# Nanobody variants against a DUF771 domain-containing protein

The target was a DUF771 domain-containing protein from Bacillales, possibly a single domain of it. The site was a largely helical surface with adjoining loops, where hydrophobic and charged side chains lay close together.

Target sequence: MQHLNVNLTIPIPEDSVLISKVELKELKKQELAGVYWNMKDLEQRIRRKSEWIKENILYPTQFRKVLDSENGGFVFYPKSKGQSWSFQASRMADFLDMHFNKIF

Starting nanobody (VHH): EVQLVESGGGLVQPGGSLTLSCAASGFASNLRVEAWYRQAPGKKRELVAFILTDGFTNYMDSVKGRFTISRDNAKNSVYLQMNSLRAEDTAVYYCAALEAASMELSWGQGTLVTVSS

The predicted pose of the binder on its target:
């Protein structure tokens, strides 16, 4: 089989950079540092409605015991009217990637 | 592909201790999120402990204060120190890890822990 070797120079647009897929994934993870999600943010991340998220992720006892901030976790579970869900985005993203990778 | 190998399982008496190890082999660059699960015969696999990218750890209630998860990034290894073992801790223990470069979840083959008199 014959091969043709080609040397090309491809300009990168001034508003763009060339990075590896590994570097891109790491930068996307770092975007979440110090960010807190509300339920809408979580719905967009998971592409599921809040009822599904509550039934499958937030309320099952085995997960609530490790997620609830009252039990040392990183999710605020509302306890009264007027309180809103709050999620530490970086930790929640890690948790979802590890424990719910196959569900989605 | 990253392969995970658990070790350290065995037979131990109630009140005893074991250290489980999970070493990554192959081409792993670093592990970002690690967890230990366990599955007793006839039961669902359950989360035991996890360690997140930033080092945050948490545990299921029944093992808090007895089990400690730790990570050695230089060795691409994660450990589960199990103290004050009880009969209900008898299970096959699995490690799982998320590799940073690929964002792929890998599972080990499991190591059996038996707590019996």
């Amino acid at each position: 089989m014959q091969h043709l070797n080609v040397n090309l120079t491809i300009p990168i647009p001034e508003d763009s950079v060339l990075i590896s897929k590994v570097e891109l994934k790491e930068l996307k993870k770092q975007e979440l540092a110090g960010v807190y999600w509300n339920m809408k943010d979580l719905e967009q991340r998971i592409r599921r409605k809040s009822e599904w998220i509550k039934e499958n992720i937030l309320y099952p006892t085995q997960f609530r015991k490790v997620l609830d901030s009252e039990n040392g976790g990183f999710v605020f579970y509302p306890k009264s009217k007027g309180q809103s869900w709050s999620f530490q985005a970086s930790r929640m993203a890690d948790f979802l990637d590890m424990h719910f990778n196959k569900i989605f | 592909e990253v392969q995970l190998v658990e070790s350290g399982g065995g037979l131990v008496q109630p009140g005893g201790s074991l250290t489980l190890s999970c070493a990554a082999s192959g081409f792993a660059s670093n592990l970002r999120v690690e967890a230990w699960y366990r599955q007793a015969p006839g039961k669902k696999r359950e989360l035991v402990a996890f360690i997140l990218t930033d080092g945050f750890t948490n545990y299921m209630d029944s093992v808090k204060g007895r089990f400690t998860i730790s990570r050695d990034n230089a060795k691409n290894s994660v450990y589960l120190q199990m103290n004050s073992l009880r009969a209900e801790d008898t299970a096959v223990y699995y490690c799982a890890a998320l590799e940073a470069a690929s964002m792929e979840l890998s599972w080990g083959q499991g190591t059996l822990v038996t707590v019996s008199s």

Every structure and binding outcome here was predicted in silico, and none was measured. Numbering is sequential along each chain and follows no antibody scheme.

At the start, the binder's CDR2 lay against target V66, F74, R91 and D94, while CDR1 reached target D94 and M98, and CDR3 met target K25, D97 and M98. Each mutant was made from, and compared with, the best design up to that point, called the parent.

## A to W at position 35

With A to W at position 35, predicted binding was far weaker. This small CDR1 residue had rested against target M98, and the mutant could not be placed reliably on the target. The indole ring was probably too large for the space.

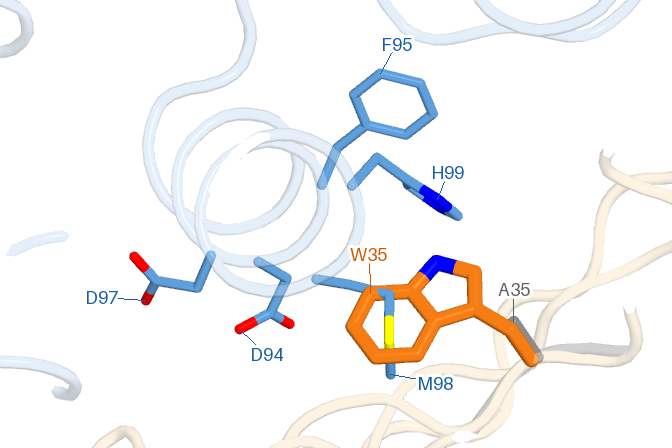
A to W at position 35, overlaid on the parent's pose, with the old side chain gray, the new one orange and target residues, including D94, F95 and M98, blue. The close-ups each come from a single predicted structure, whose polar contacts are dashed; the description keeps to bonds found in a majority of the models.

## L to W at position 31

L to W at position 31 was predicted to strengthen binding, and this mutant became the parent. Neither side chain at this CDR1 position kept a consistent contact with the target, so the contacts did not explain the gain.

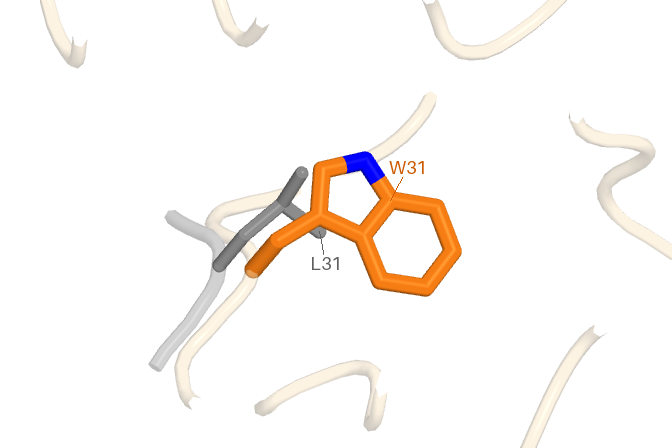
L to W at position 31, with no target residue near enough to draw.

## L to M at position 52 and T to N at position 53

Together, L to M at position 52 and T to N at position 53 gave a much poorer predicted binder. In the parent's CDR2, L52 sat against target F74, R91 and D94, and T53 hydrogen-bonded to that aspartate through both backbone and side chain. The mutant had no dependable pose, and either replacement could have disturbed this fit.

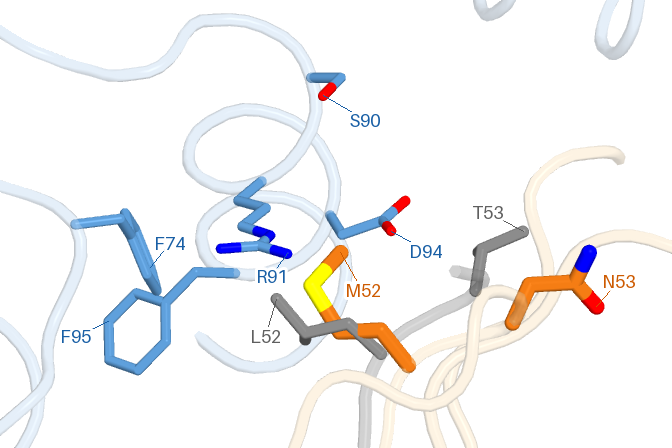
L to M at position 52 and T to N at position 53, overlaid on the parent's pose near target F74, R91 and D94.

## D to W at position 54

D to W at position 54 was computed to be highly unfavorable. The CDR2 aspartate had formed a salt bridge with target R91. Tryptophan removed the charge and added bulk, and no convincing complex emerged.

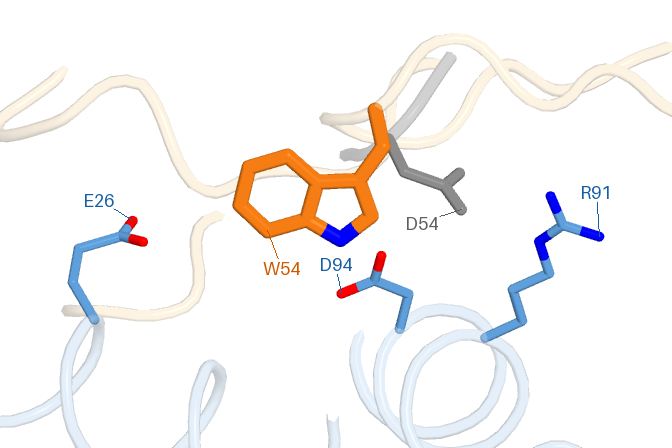
D to W at position 54, overlaid on the parent's pose near target E26, R91 and D94.

## L to H at position 52 and L to M at position 105

The mutant with L to H at position 52 and L to M at position 105 was predicted to bind far more weakly. Binder L52 had touched target F74, R91 and D94, and L105 in CDR3 had touched target M98; the mutant's placement was uncertain. A polar ring may have fitted poorly at position 52, but the two effects could not be separated.

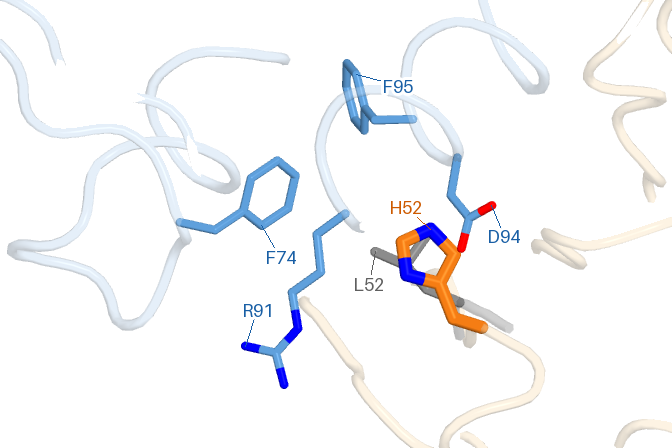
L to H at position 52, overlaid on the parent's pose near target F74, R91, D94 and F95.

## L to K at position 98

L to K at position 98 was predicted to weaken binding. The CDR3 lysine kept leucine's packing against target D97 and added a salt bridge to it, while binder F50 gained contact with target M98. However, binder S102 and M103 both lost their hold on target K25. Those losses, or the cost of removing water from a charge, may have outweighed the new ion pair.

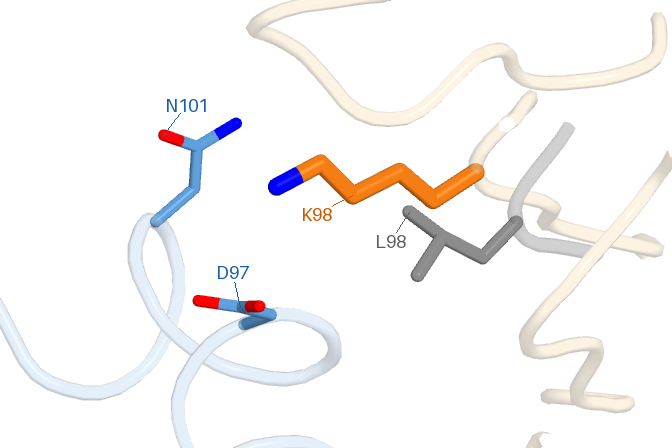
L to K at position 98, beside target D97 and N101.

## R to Y at position 32 and L to F at position 52

Predicted binding was much weaker after R to Y at position 32 and L to F at position 52. In CDR1, R32 had made a salt bridge with target E26 and leaned on target K29. The mutant gave up that charge, enlarged the side chain facing target F74, R91 and D94, and had no reliable pose.

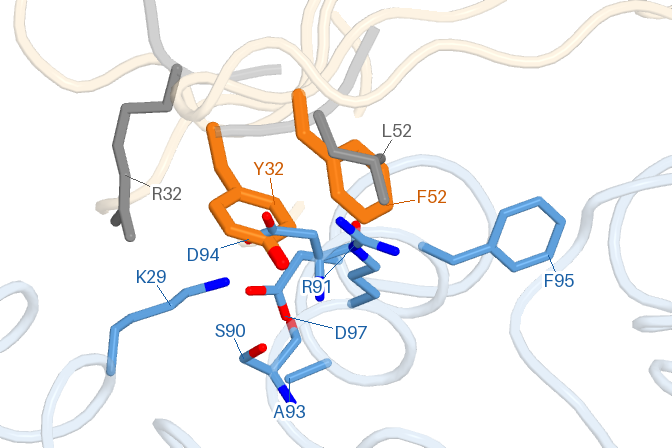
R to Y at position 32 and L to F at position 52, overlaid on the parent's pose near target K29, R91 and D94.

## D to G at position 54

D to G at position 54 made a far poorer predicted binder. Glycine left nothing to pair with target R91, and the complex became ill-defined. Bulk could not be the cause here, which pointed to the missing charge, although glycine can also loosen a loop.

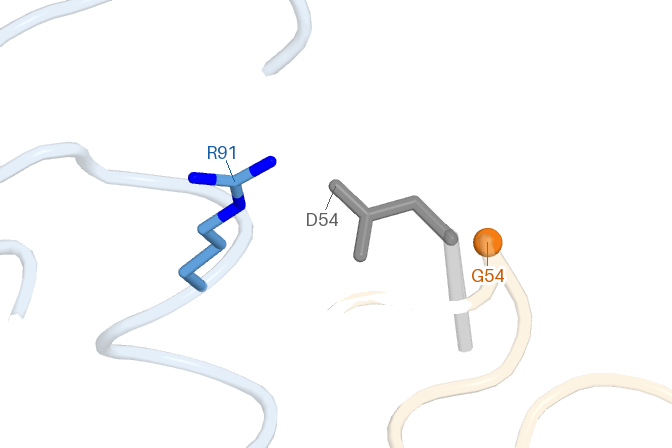
D to G at position 54, overlaid on the parent's pose beside target R91.

## F to S at position 56

F to S at position 56 was predicted to weaken binding sharply. The CDR2 ring had covered target G73, F74 and R91, and without it the binder found no settled position. Serine was probably too small and polar to replace that broad packing surface.

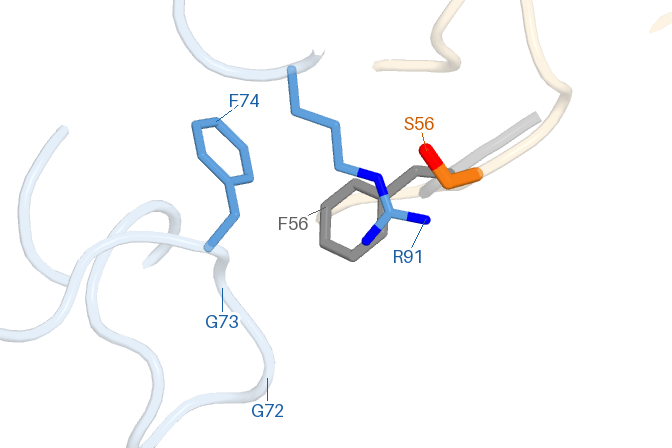
F to S at position 56, overlaid on the parent's pose near target G73, F74 and R91.

## L to N at position 52 and A to M at position 101

The combination of L to N at position 52 and A to M at position 101 was computed to be unfavorable. The binder adopted a different pose, with N52 away from leucine's former partners and only grazing target N38 and S86. In CDR3, A101 had brushed target V22 and K25, whereas M101 lay against target Q44 and made a backbone hydrogen bond to target R45. These contacts apparently did not make up for the original arrangement.

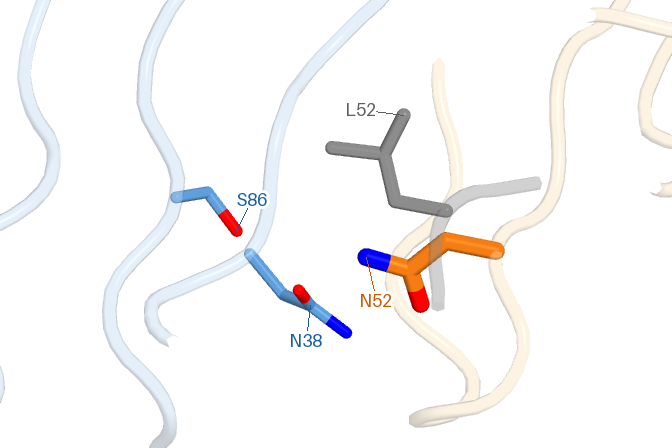
L to N at position 52, with the parent overlaid on the new pose near target N38 and S86.

## D to S at position 54

With D to S at position 54, the nanobody was predicted to bind much more weakly. The salt bridge to target R91 was gone, as was any trustworthy pose. Large, tiny and small polar neutral residues had all fared alike, suggesting that the negative charge was what mattered.

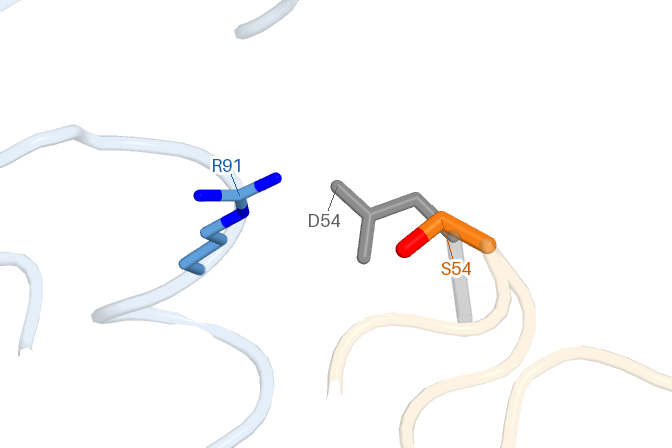
D to S at position 54, overlaid on the parent's pose beside target R91.

## Y to W at position 59

Y to W at position 59 yielded a poorer predicted binder. Both residues at this CDR2 position only skimmed target V66, so the contacts offered no explanation.

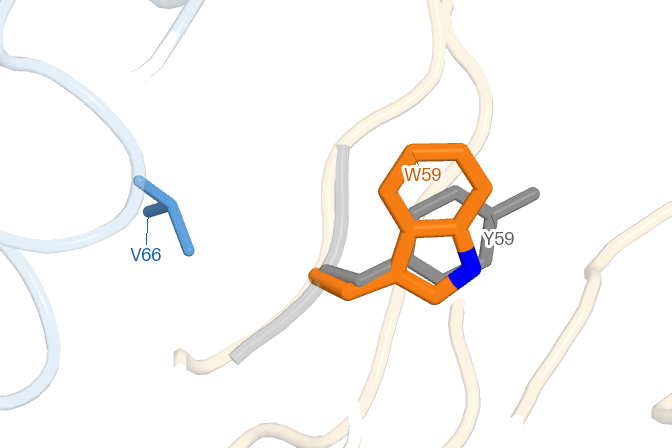
Y to W at position 59, beside target V66.

## L to F at position 52

On its own, L to F at position 52 was computed to be strongly unfavorable. Leucine's packing against target F74, R91 and D94 gave way to an uncertain pose, perhaps because the rigid ring did not fit. This replacement was enough to account for the earlier double mutant's result, leaving the effect of tyrosine at binder position 32 unknown.

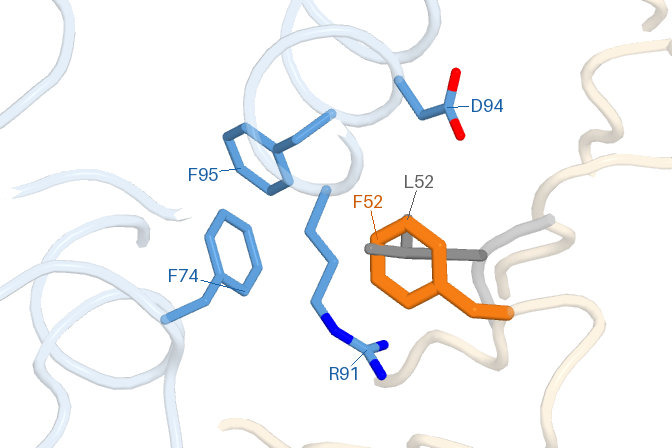
L to F at position 52, among target F74, R91, D94 and F95.

## N to Q at position 58

N to Q at position 58 left predicted binding essentially unchanged, and the parent was retained. Like asparagine, the CDR2 glutamine touched target V66 and hydrogen-bonded to its backbone. It also reached the backbone of target N71 and G72, while binder S102 lost its bond to target K25. The extra hydrogen bonds brought no net benefit.

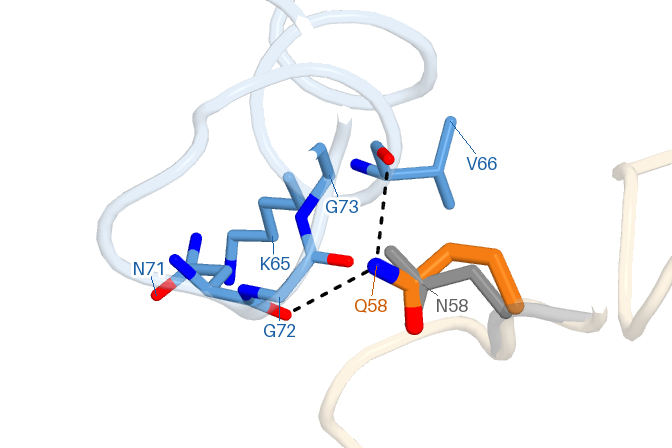
N to Q at position 58, near target V66, N71 and G72.

## A to K at position 100 and S to T at position 102

The mutant carrying A to K at position 100 and S to T at position 102 was predicted to bind more tightly and became the parent. In CDR3, A100 had scarcely reached target K25, whereas K100 formed salt bridges with target D94 and D97. Binder T102 made no lasting contact, giving up serine's backbone hydrogen bond to target K25, and binder M103 also left that lysine.

Elsewhere, binder W31 now lay against target K28 and K29, and binder T53 added packing against target D94. A positive charge between two acidic side chains was a plausible source of the gain, but neither replacement was tested alone.

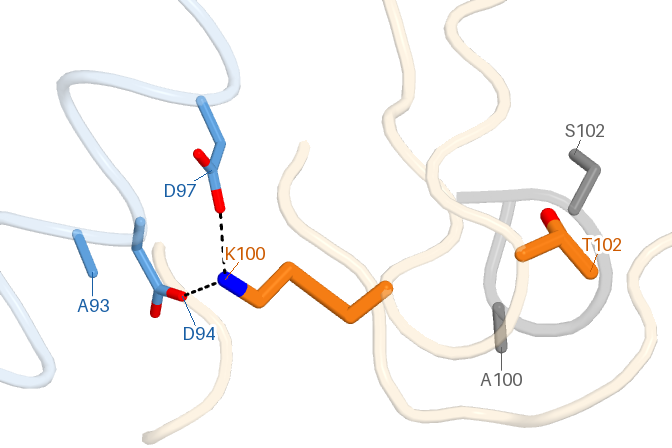
A to K at position 100 and S to T at position 102, with the previous parent overlaid on the new pose near target A93, D94 and D97.

## N to H at position 58

Predicted binding was stronger with N to H at position 58, which was carried forward. Histidine stayed against target V66 but dropped the hydrogen bond to its backbone. The pose shifted, and binder framework residues Y37 and L47 left target H99. The tyrosine now met target I103 and hydrogen-bonded to its backbone, while the leucine met target F104. The benefit may have come from this more hydrophobic seating of the framework.

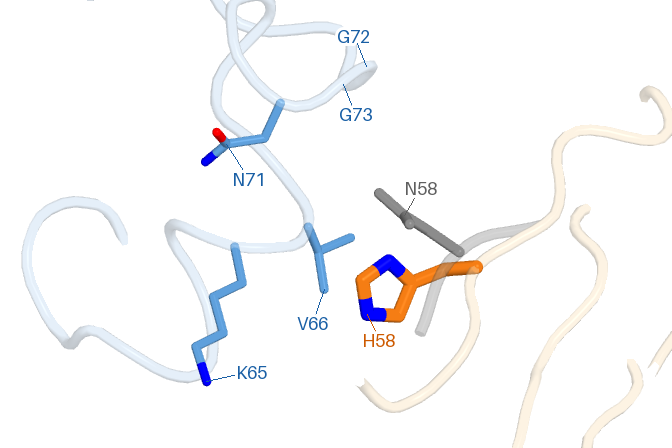
N to H at position 58, near target K65, V66 and N71.

## A to L at position 101

A to L at position 101 was predicted to weaken binding greatly. Both CDR3 residues rested on target K25, but packing was lost between binder W31 and target K28, binder F50 and target F104, and binder T53 and target D94. The larger side chain may have nudged the binder out of its close fit.

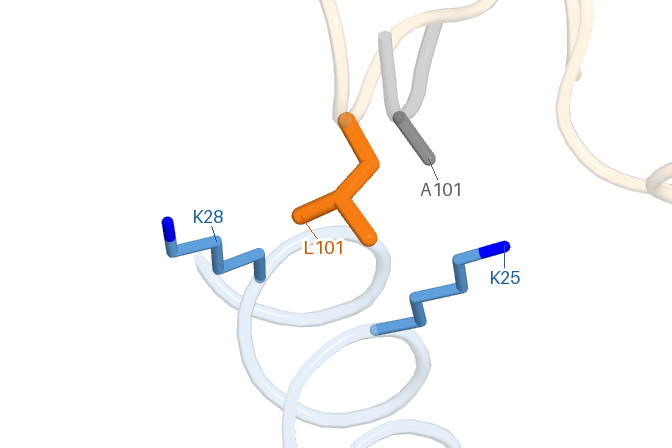
A to L at position 101, beside target K25 and K28.

## The best design

The best design combined L to W at position 31, N to H at position 58, A to K at position 100 and S to T at position 102. It was a far better predicted binder than the start, and its interface was modelled with confidence.

Final sequence: EVQLVESGGGLVQPGGSLTLSCAASGFASNWRVEAWYRQAPGKKRELVAFILTDGFTHYMDSVKGRFTISRDNAKNSVYLQMNSLRAEDTAVYYCAALEKATMELSWGQGTLVTVSS

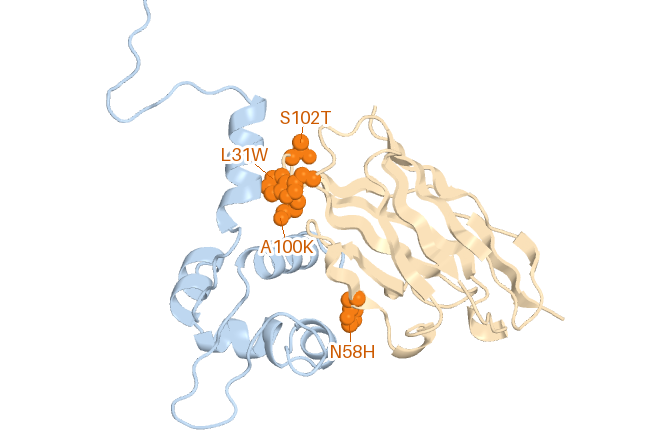
The final complex, with the target pale blue, the binder pale orange and side chains that differ from the start as orange spheres.

## What this target wants from a binder

The predictions favored a CDR2 with leucine at position 52 against target F74, R91 and D94, aspartate at 54 paired with target R91, and an aromatic ring at 56 over target G73 and F74. Binder T53 supplied hydrogen bonds to target D94, and histidine was preferred at binder position 58, beside target V66.

Around this core, the favored design had tryptophan at position 31 along target K28 and K29, and lysine at 100, introduced with threonine at 102, facing target D94 and D97. Binder Y37, L47 and F50 covered the hydrophobic patch of target M98, I103 and F104.

The predictions argued against added bulk at binder positions 35 and 101, phenylalanine at 52, neutral residues at 54, serine at 56, tryptophan at 59 and lysine at 98. Every mutant that gave up binder L52 was a poorer predicted binder, and an added salt bridge or hydrogen bond did not by itself ensure stronger predicted binding.